# Nanobody mutations against a tail fiber assembly protein

The target is a tail fiber assembly protein from Enterobacterales.

Target sequence: MAFFYSPNSNMFFDGSMVDAYKSAGSWPADAKKVSDDVFREYTGTPPSGKVRVSNGKGPEWADIPPPTKEEMVALAENEKAKLISYASEKILPLQDAIDLDMANESEVEQLSAWKRYRVLINRVDVINAPEIKWPEQPK

Starting nanobody, numbered sequentially along the chain: QVQLVESGGGLVQAGDSLRLSCAASGRFVNNYYMGWFRQAPGKERERVASISSSGVVTDYADSVKGRFTISRDNAKRTLYLQMNTLKPEDTAVYYCAAGLSNRGYYWGQGTQVTVSS

The predicted pose of the binder on its target:
């Protein structure tokens, strides 16, 4: 079985599928045959802290670059949204129990704690990434 | 650069519990999601559990749900895996991992867990 690598796309192709790729118009013009060892190395688990990149001729392992400020902010924004959703899911049944006068003392305390938690999450300013301290969730 | 060092593996009997730890270093490690992976002899590495940067949102492989608990302590830069009700099928090298969802991962060297029947 033969394998091919496209330096321009940083992708590997199975040579047994070449006719299918050509029929679809998606066979890369720069595809070059590579050894089975190259294919297995670069399609397997990367070494720690490495990603596969193209050096214009073949695959190589490069260091993961440091995250950008924009990436850290985006990750924090996504985490904030997840935490708000999680807190809201905890609040909903507790609020129902209180609204129906069915809550026990523990549920009243938990509702207050989860609502405080959601308030604190909403106040987190993600522009401060990566220096973000997330509020501690209720126990 | 991130470095990860697992500890807490060992030989135990089925039904026992074991707690794995992963010491993490690196400027941004508290902002990464983290996870535990495992690899048994002759098998591919598989995800066991993952945890968000805040420590709140978790996900588990079906084979370990209800038995394993992932947690992290960002003040100590440590990831944990509490493994209860261990089965021989849990025998593997367990790896700590850290990364961002759209980037590669940093991996530890692994810690062996062996569960005898």
């Amino acid at each position: 079985m033969a394998f091919f690598y496209s330096p321009n796309s940083n992708m590997f192709f199975d040579g047994s599928m070449v006719d299918a790729y050509k029929s679809a118009g998606s066979w890369p013009a720069d595809a070059k045959k590579v050894s089975d060892d190259v294919f297995r190395e670069y399609t397997g688990t990367p070494p720690s802290g490495k990603v596969r990149v193209s050096n214009g001729k073949g695959p190589e392992w490069a260091d993961i670059p440091p995250p950008t400020k924009e990436e850290m902010v985006a990750l924090a924004e996504n985490e904030k949204a997840k935490l708000i959703s999680y807190a809201s899911e905890k609040i909903l049944p507790l609020q129902d129990a209180i609204d129906l006068d069915m809550a026990n003392e523990s549920e009243v305390e938990q509702l207050s704690a989860w609502k405080r938690y959601r308030v604190l999450i909403n106040r987190v300013d993600v522009i401060n990434a990566p220096e973000i301290k997330w509020p501690e969730q209720p126990k | 650069q991130v470095q990860l060092v697992e500890s807490g593996g060992g030989l135990v009997q089925a039904g026992d519990s074991l707690r794995l730890s992963c010491a993490a270093s690196g400027r941004f490690v508290n902002n990464y999601y983290m996870g535990w992976f495992r690899q048994a002899p002759g098998k591919e590495r598989e995800r066991v559990a993952s945890i968000s940067s805040s420590g709140v949102v978790t996900d588990y492989a079906d084979s370990v749900k209800g038995r394993f608990t992932i947690s992290r302590d960002n003040a100590k830069r440590t990831l944990y895996l509490q493994m209860n009700t261990l089965k021989p099928e849990d025998t593997a090298v367990y790896y700590c991992a850290a990364g961002l969802s759209n980037r590669g991962y940093y991996w530890g060297q692994g810690t062996q867990v062996t569960v005898s029947s």

All structures and binding effects described here are computed, and none has been measured.

## Step 1: S53T+S54G+G55R+Y106N

In the binder's CDR2, Ser54 hydrogen-bonds to target Glu79 and contacts Leu83 and Trp134, while Ser53 and Gly55 graze the same patch. Tyr106 in CDR3 rests on target Gly49 and Ile64. The combination is predicted to be damaging, and the starting nanobody remains the working design. The variant cannot be placed reliably, perhaps because it loses both the Ser54 hydroxyl and the Tyr106 ring.

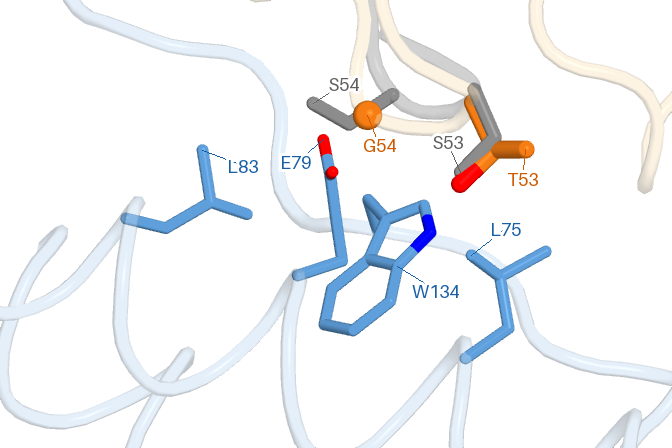
S54G and S53T overlaid on the earlier pose near target Glu79 and Trp134, with old side chains gray, new ones orange and target residues blue. In every panel, a dashed line is a polar contact in that particular model; a bond that most other predictions lack is treated as absent in the text.

## Step 2: S54T

Binder Ser54, which bonds to target Glu79 through backbone and side chain, now changes alone. The mutation is predicted to be advantageous and enters the working design. Thr54 keeps those bonds and the Trp134 contact, though not the one with Leu83. Its methyl group may steady the hydroxyl, but the contacts themselves do not explain the gain.

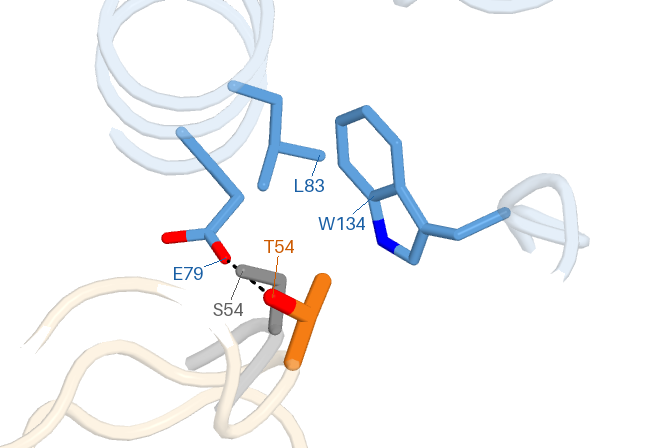
S54T beside target Glu79, Leu83 and Trp134.

## Step 3: V57E+R103P

Val57 in CDR2 lies against target Lys82 and Tyr86. Arg103 in CDR3 touches target Ile64, hydrogen-bonds to the Pro65 backbone and forms a salt bridge with Glu71. The result is a large predicted loss, with no dependable binding mode. Proline can supply neither of arginine's polar interactions, and glutamate may suit the Tyr86 surface poorly despite the nearby lysine.

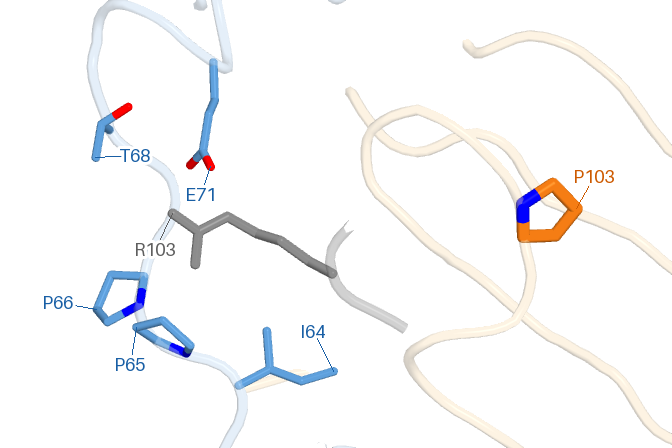
R103P superposed on the earlier pose, with target Ile64, Pro65 and Glu71.

## Step 4: N31G+T54D+V57I

Asn31 in CDR1 contacts target Met72 and Pro130 and bonds to the latter's backbone. Binder Thr54 engages target Glu79, and Val57 meets Lys82 and Tyr86. These mutations are computed to be highly unfavorable, leaving the complex unresolved. Repulsion between Asp54 and Glu79 is a plausible cause, although glycine also removes the side chain facing Pro130.

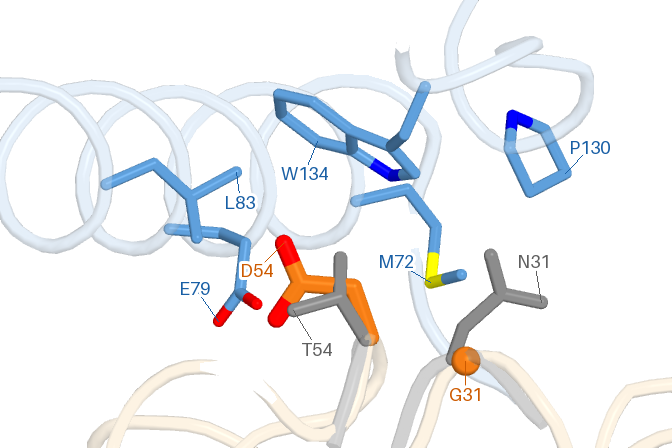
T54D and N31G overlaid on the earlier pose, near target Met72, Glu79 and Pro130.

## Step 5: V57S

This step changes only binder Val57, the neighbor of target Lys82 and Tyr86. The predicted effect is strongly negative, and no reliable placement emerges. In this background, the interface probably depends on valine's nonpolar cover of the lysine stem and tyrosine ring, which serine is too small and polar to replace.

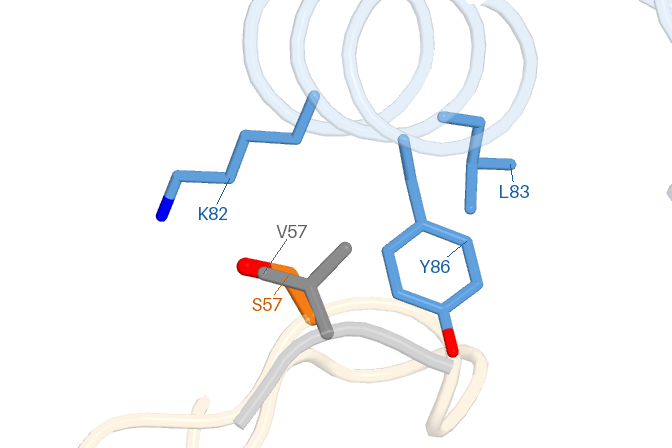
V57S superposed on the earlier pose, facing target Lys82, Leu83 and Tyr86.

## Step 6: S52R+R103L

Ser52 in CDR2 hydrogen-bonds to target Glu79, and binder Arg103 engages Glu71 and the Pro65 backbone. The variant is expected to be a much weaker binder, so Thr54 remains the only mutation retained. Its orientation is uncertain. Arginine complements Glu79 in charge but may not fit in serine's space, while leucine cannot form the Glu71 salt bridge.

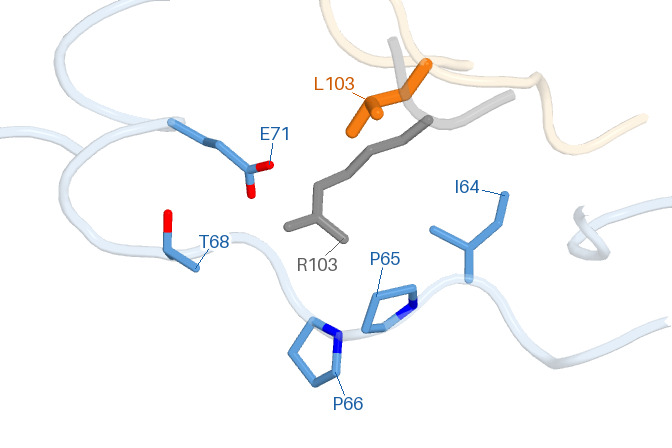
R103L overlaid on the earlier pose, with target Ile64, Pro65 and Glu71.

## Step 7: F28V+Y105L

Phe28 in CDR1 sits against target Pro67, Met72 and Pro130, and Tyr105 in CDR3 shares a backbone hydrogen bond with target Gly49. Replacing both rings is predicted to be severely damaging, and the model yields no trustworthy complex. Valine probably covers less of the nonpolar patch. Leucine could keep the backbone bond, so any cost at position 105 may involve loop shape.

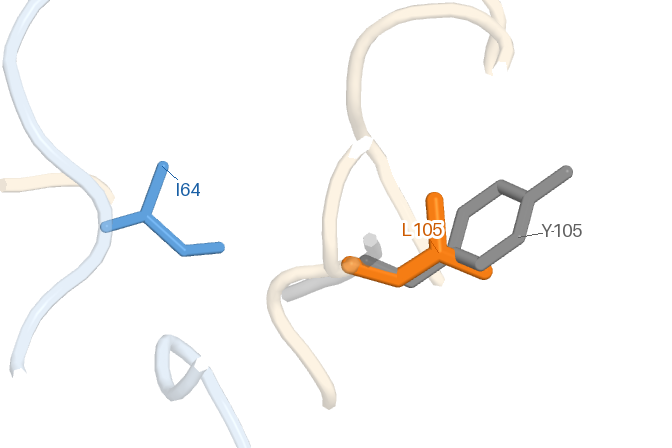
Y105L beside target Ile64.

## Step 8: V56N+R103Y+G104V

Val56 in CDR2 contacts target Leu83, Tyr86 and Gln137. Binder Arg103 pairs with target Glu71, and Gly104 brushes Val51 and Ile64. The outcome is a predicted loss, and the mutations are dropped.

Asn56 bonds to Gln137 but leaves Leu83 and Tyr86. Tyr103 rests on Ile64 and Pro65 without arginine's polar bonds, and Val104 only skims Ile64. The binder shifts, gaining framework contacts with target Thr43 and Arg52 while CDR1 loses Pro67 and Met72. The new interactions apparently do not make up for those surrendered.

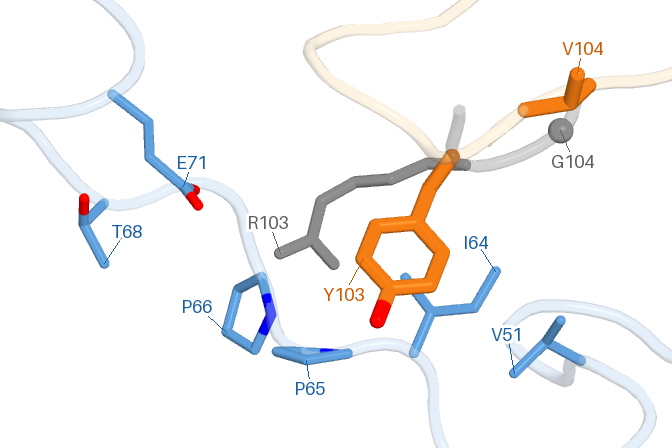
R103Y and G104V near target Val51, Ile64, Pro65 and Glu71.

## Step 9: F28Y+V57S+S101E

Binder Phe28 covers target Pro67, Met72 and Pro130, Val57 touches Lys82 and Tyr86, and Ser101 in CDR3 has no persistent partner. Together the mutations are computed to be favorable, and all join the working design.

Tyr28 preserves the ring's contacts, Ser57 keeps only Lys82, and Glu101 stays clear of the target. Binder Tyr33 gains a hydrogen bond to Lys82, Val56 trades Gln137 for Lys82, and Thr54 reaches Leu83. These adjustments may offset V57S, which was damaging alone, but the contacts do not reveal which mutation is responsible.

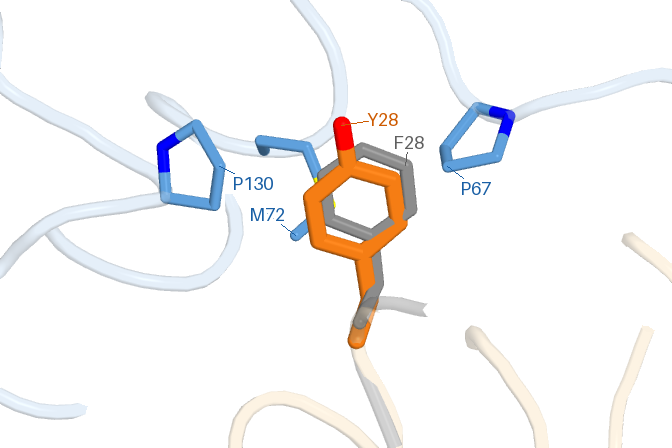
F28Y against target Pro67, Met72 and Pro130.

## Step 10: N31Q+V56Q

Binder Asn31 touches target Met72 and bonds to the Pro130 backbone, while Val56 lies against Lys82, Leu83 and Tyr86. The predicted effect is negative, and the working design stands.

Gln31 still touches Pro130 but loses the bond and Met72. Gln56 bonds to target Tyr117, Gln137 and the Pro135 backbone, yet leaves Lys82 and Tyr86, and binder Thr54 loses its backbone bond to Glu79. The longer side chains may gain peripheral bonds at the expense of a close central fit.

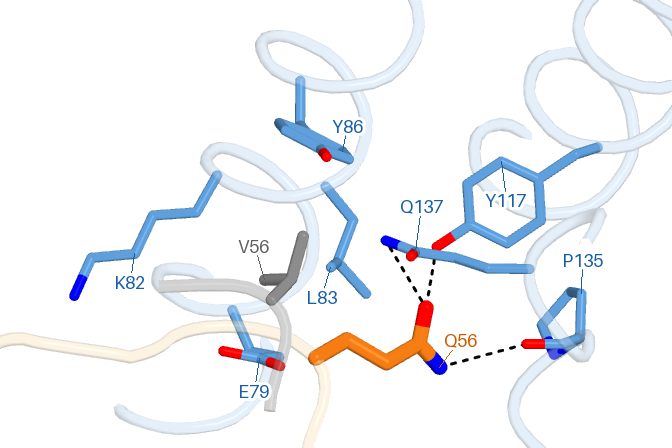
V56Q among target Lys82, Leu83, Tyr86, Tyr117, Pro135 and Gln137.

## Step 11: N31S+G104P

Binder Asn31 again changes at the target's Met72 and Pro130 patch, this time with Gly104, which lightly touches Val51 and Ile64. The pair gives a predicted gain and is carried forward.

Ser31 retains the Pro130 backbone bond, and Pro104 only grazes Ile64. The binder repositions: Tyr32 takes over target Pro67 and Met72 from Tyr28, which now meets Glu131, and Leu100 leaves Leu75. A shorter hydrogen-bond donor in CDR1, a stiffer CDR3, or both may favor this arrangement.

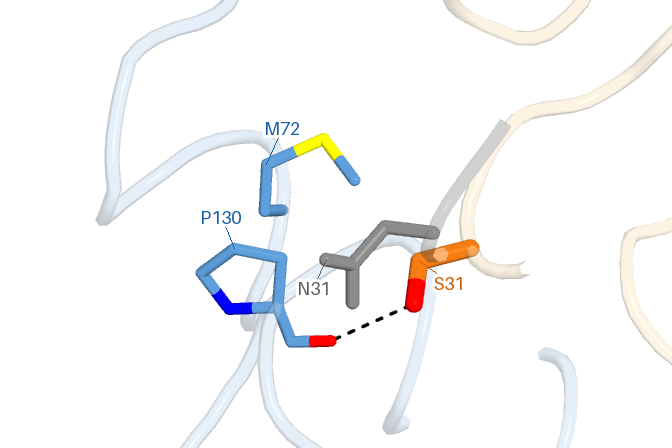
N31S beside target Met72 and Pro130.

## Step 12: S53A+T54N+L100K

Binder Ser53 skims target Glu79 and Trp134, Thr54 bonds to Glu79, and Leu100 in CDR3 contacts Pro67 and Glu71. This set is computed to be strongly unfavorable and gives no credible binding mode. Asparagine may not reproduce the hydroxyl's bonding geometry, and lysine, although opposite in charge to Glu71, may cover Pro67 less well than leucine.

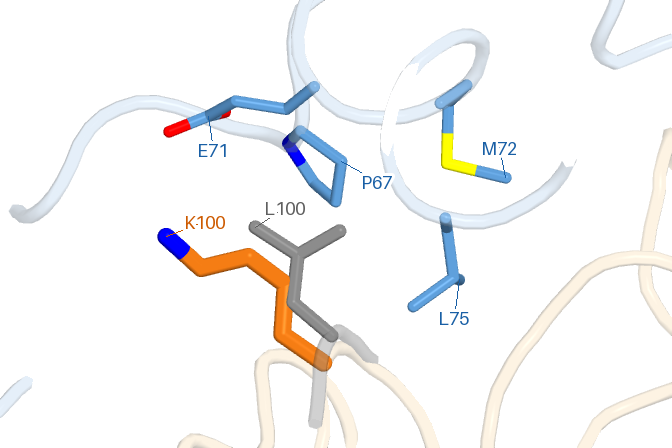
L100K superposed on the earlier pose, near target Pro67, Glu71, Met72 and Leu75.

## Step 13: Y32F+V56S+R103L+Y105F

Binder Tyr32 contacts target Pro67 and Met72, Val56 meets Lys82, Leu83 and Tyr86, and Arg103 binds Glu71 and Pro65. Tyr105 now lies along target Gly49 and the stretch from Ile64 to Pro67. The variant is expected to be a far weaker binder, and its position cannot be established. Both rings survive, so losing the salt bridge and valine's nonpolar surface seems the likelier cause, though the tyrosine hydroxyls could matter too.

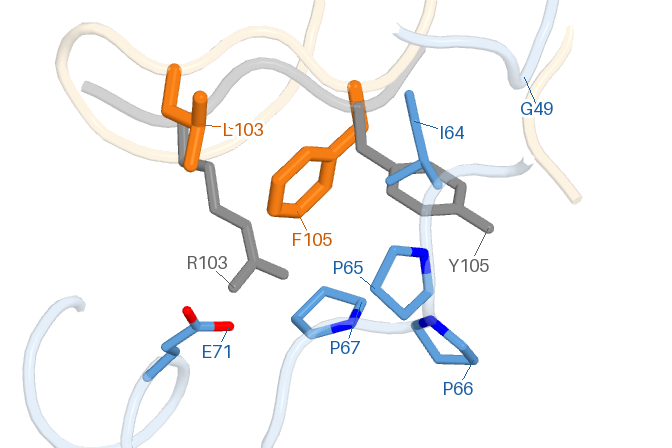
Y105F and R103L near target Gly49, Ile64 to Pro67, and Glu71.

## Step 14: Y28F+Y33F+T54S+S57F

Binder Tyr28 contacts target Pro130 and Glu131, and Tyr33 in CDR1 touches Leu75 and bonds to Lys82. Thr54 engages target Glu79, and Ser57 also bonds to Lys82. The combination is predicted to be advantageous and becomes the working design.

Phe28 and Ser54, both restored starting residues, preserve their predecessors' contacts, and Phe33 keeps Leu75. The hydrogen bonds to Lys82 disappear, but Phe57 spreads across target Glu79, Lys82, Leu83 and Tyr86, and binder Ser53 gains a bond to Trp134. Broader coverage of the helix is a likely contributor, although S57F is not tested alone.

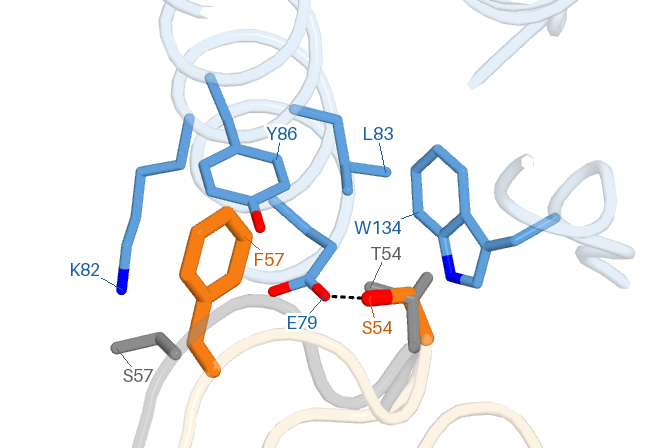
T54S and S57F against target Glu79, Lys82, Leu83, Tyr86 and Trp134.

## Step 15: S31F+F33W+F57W+Y105W

Binder Ser31 bonds to the target's Pro130 backbone, Phe33 touches Leu75, Phe57 covers the helix around Lys82, and Tyr105 follows Ile64 to Pro67. Enlarging them all brings a large predicted loss, with no well-defined complex. The bigger rings may crowd surfaces that already fit, and Phe31 lacks a hydroxyl for Pro130.

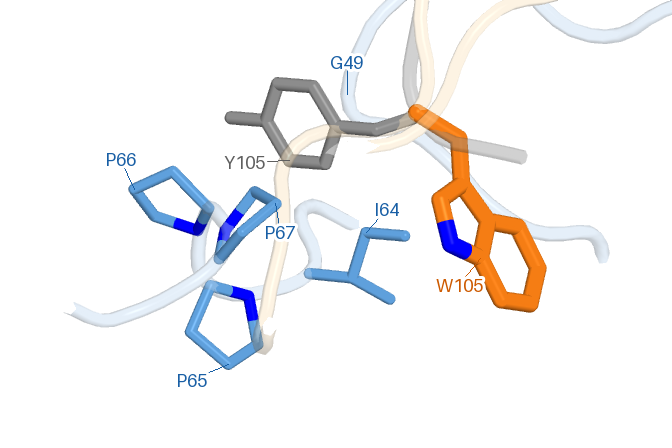
Y105W overlaid on the earlier pose, beside target Gly49 and Ile64 to Pro67.

## Step 16: S31G+R103G

Binder Ser31 bonds to the backbone of target Pro130, and Arg103 to the Pro65 backbone and Glu71. Removing both side chains is computed to be unfavorable, and the working design is unchanged.

Gly31 merely brushes Met72 and Pro130, and Gly103 makes no lasting contact. The binder shifts, returning Phe28 to target Pro67 and Met72 but taking Phe33 off Leu75. The deleted polar bonds probably helped hold both loops in register.

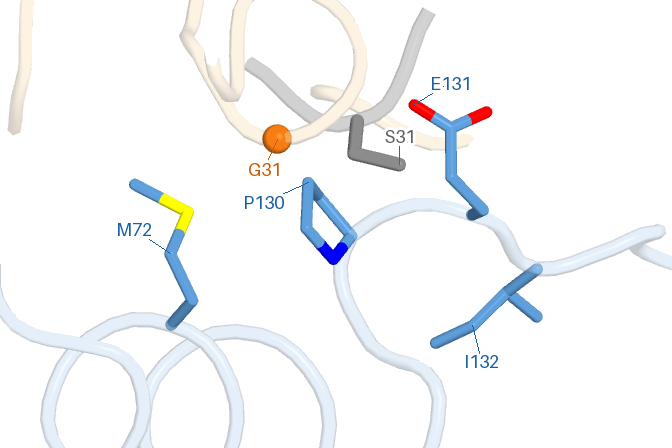
S31G near target Met72, Pro130 and Glu131.

## The final design and the target's preferences

The best design is that of step 14, which carries N31S+Y33F+V57F+S101E+G104P relative to the start. It is expected to be a much stronger binder than the starting nanobody, and its interface is modelled with confidence.

Final sequence: QVQLVESGGGLVQAGDSLRLSCAASGRFVNSYFMGWFRQAPGKERERVASISSSGVFTDYADSVKGRFTISRDNAKRTLYLQMNTLKPEDTAVYYCAAGLENRPYYWGQGTQVTVSS

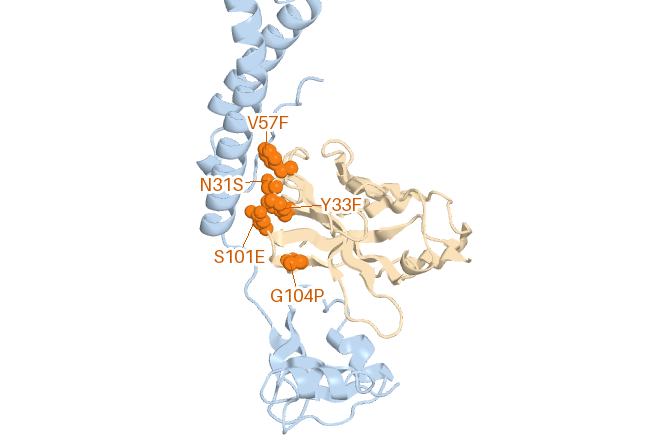
The final complex, with the target pale blue, the binder pale orange and side chains that differ from the start as orange spheres.

Along the target helix bearing Glu79, the predictions favor small hydroxyl residues at binder positions 52 to 54, bonding to Glu79 and Trp134. Serine and threonine both serve at 54. Beside them, nonpolar Val56 and Phe57 cover target Leu83 and Tyr86, and Phe33 meets Leu75. Serine at 57 is tolerated only alongside other mutations.

Around the target's prolines, the favored designs have phenylalanine or tyrosine at binder position 28, Tyr32, Leu100 and Tyr105, with a short donor at 31 for the Pro130 backbone. Arg103 supplies the salt bridge to target Glu71, and every variant lacking it is a predicted loss, though each has other changes. Framework residues Gln39, Glu44, Arg45, Tyr95 and Trp107 complete the interface between target Phe39 and Ser48.

The predictions argue against losing the hydroxyl at 54, putting polar residues at 56, replacing Arg103, or enlarging several contact residues at once. Because these lessons come from combined mutations, they are more secure as a pattern than as rules for single positions.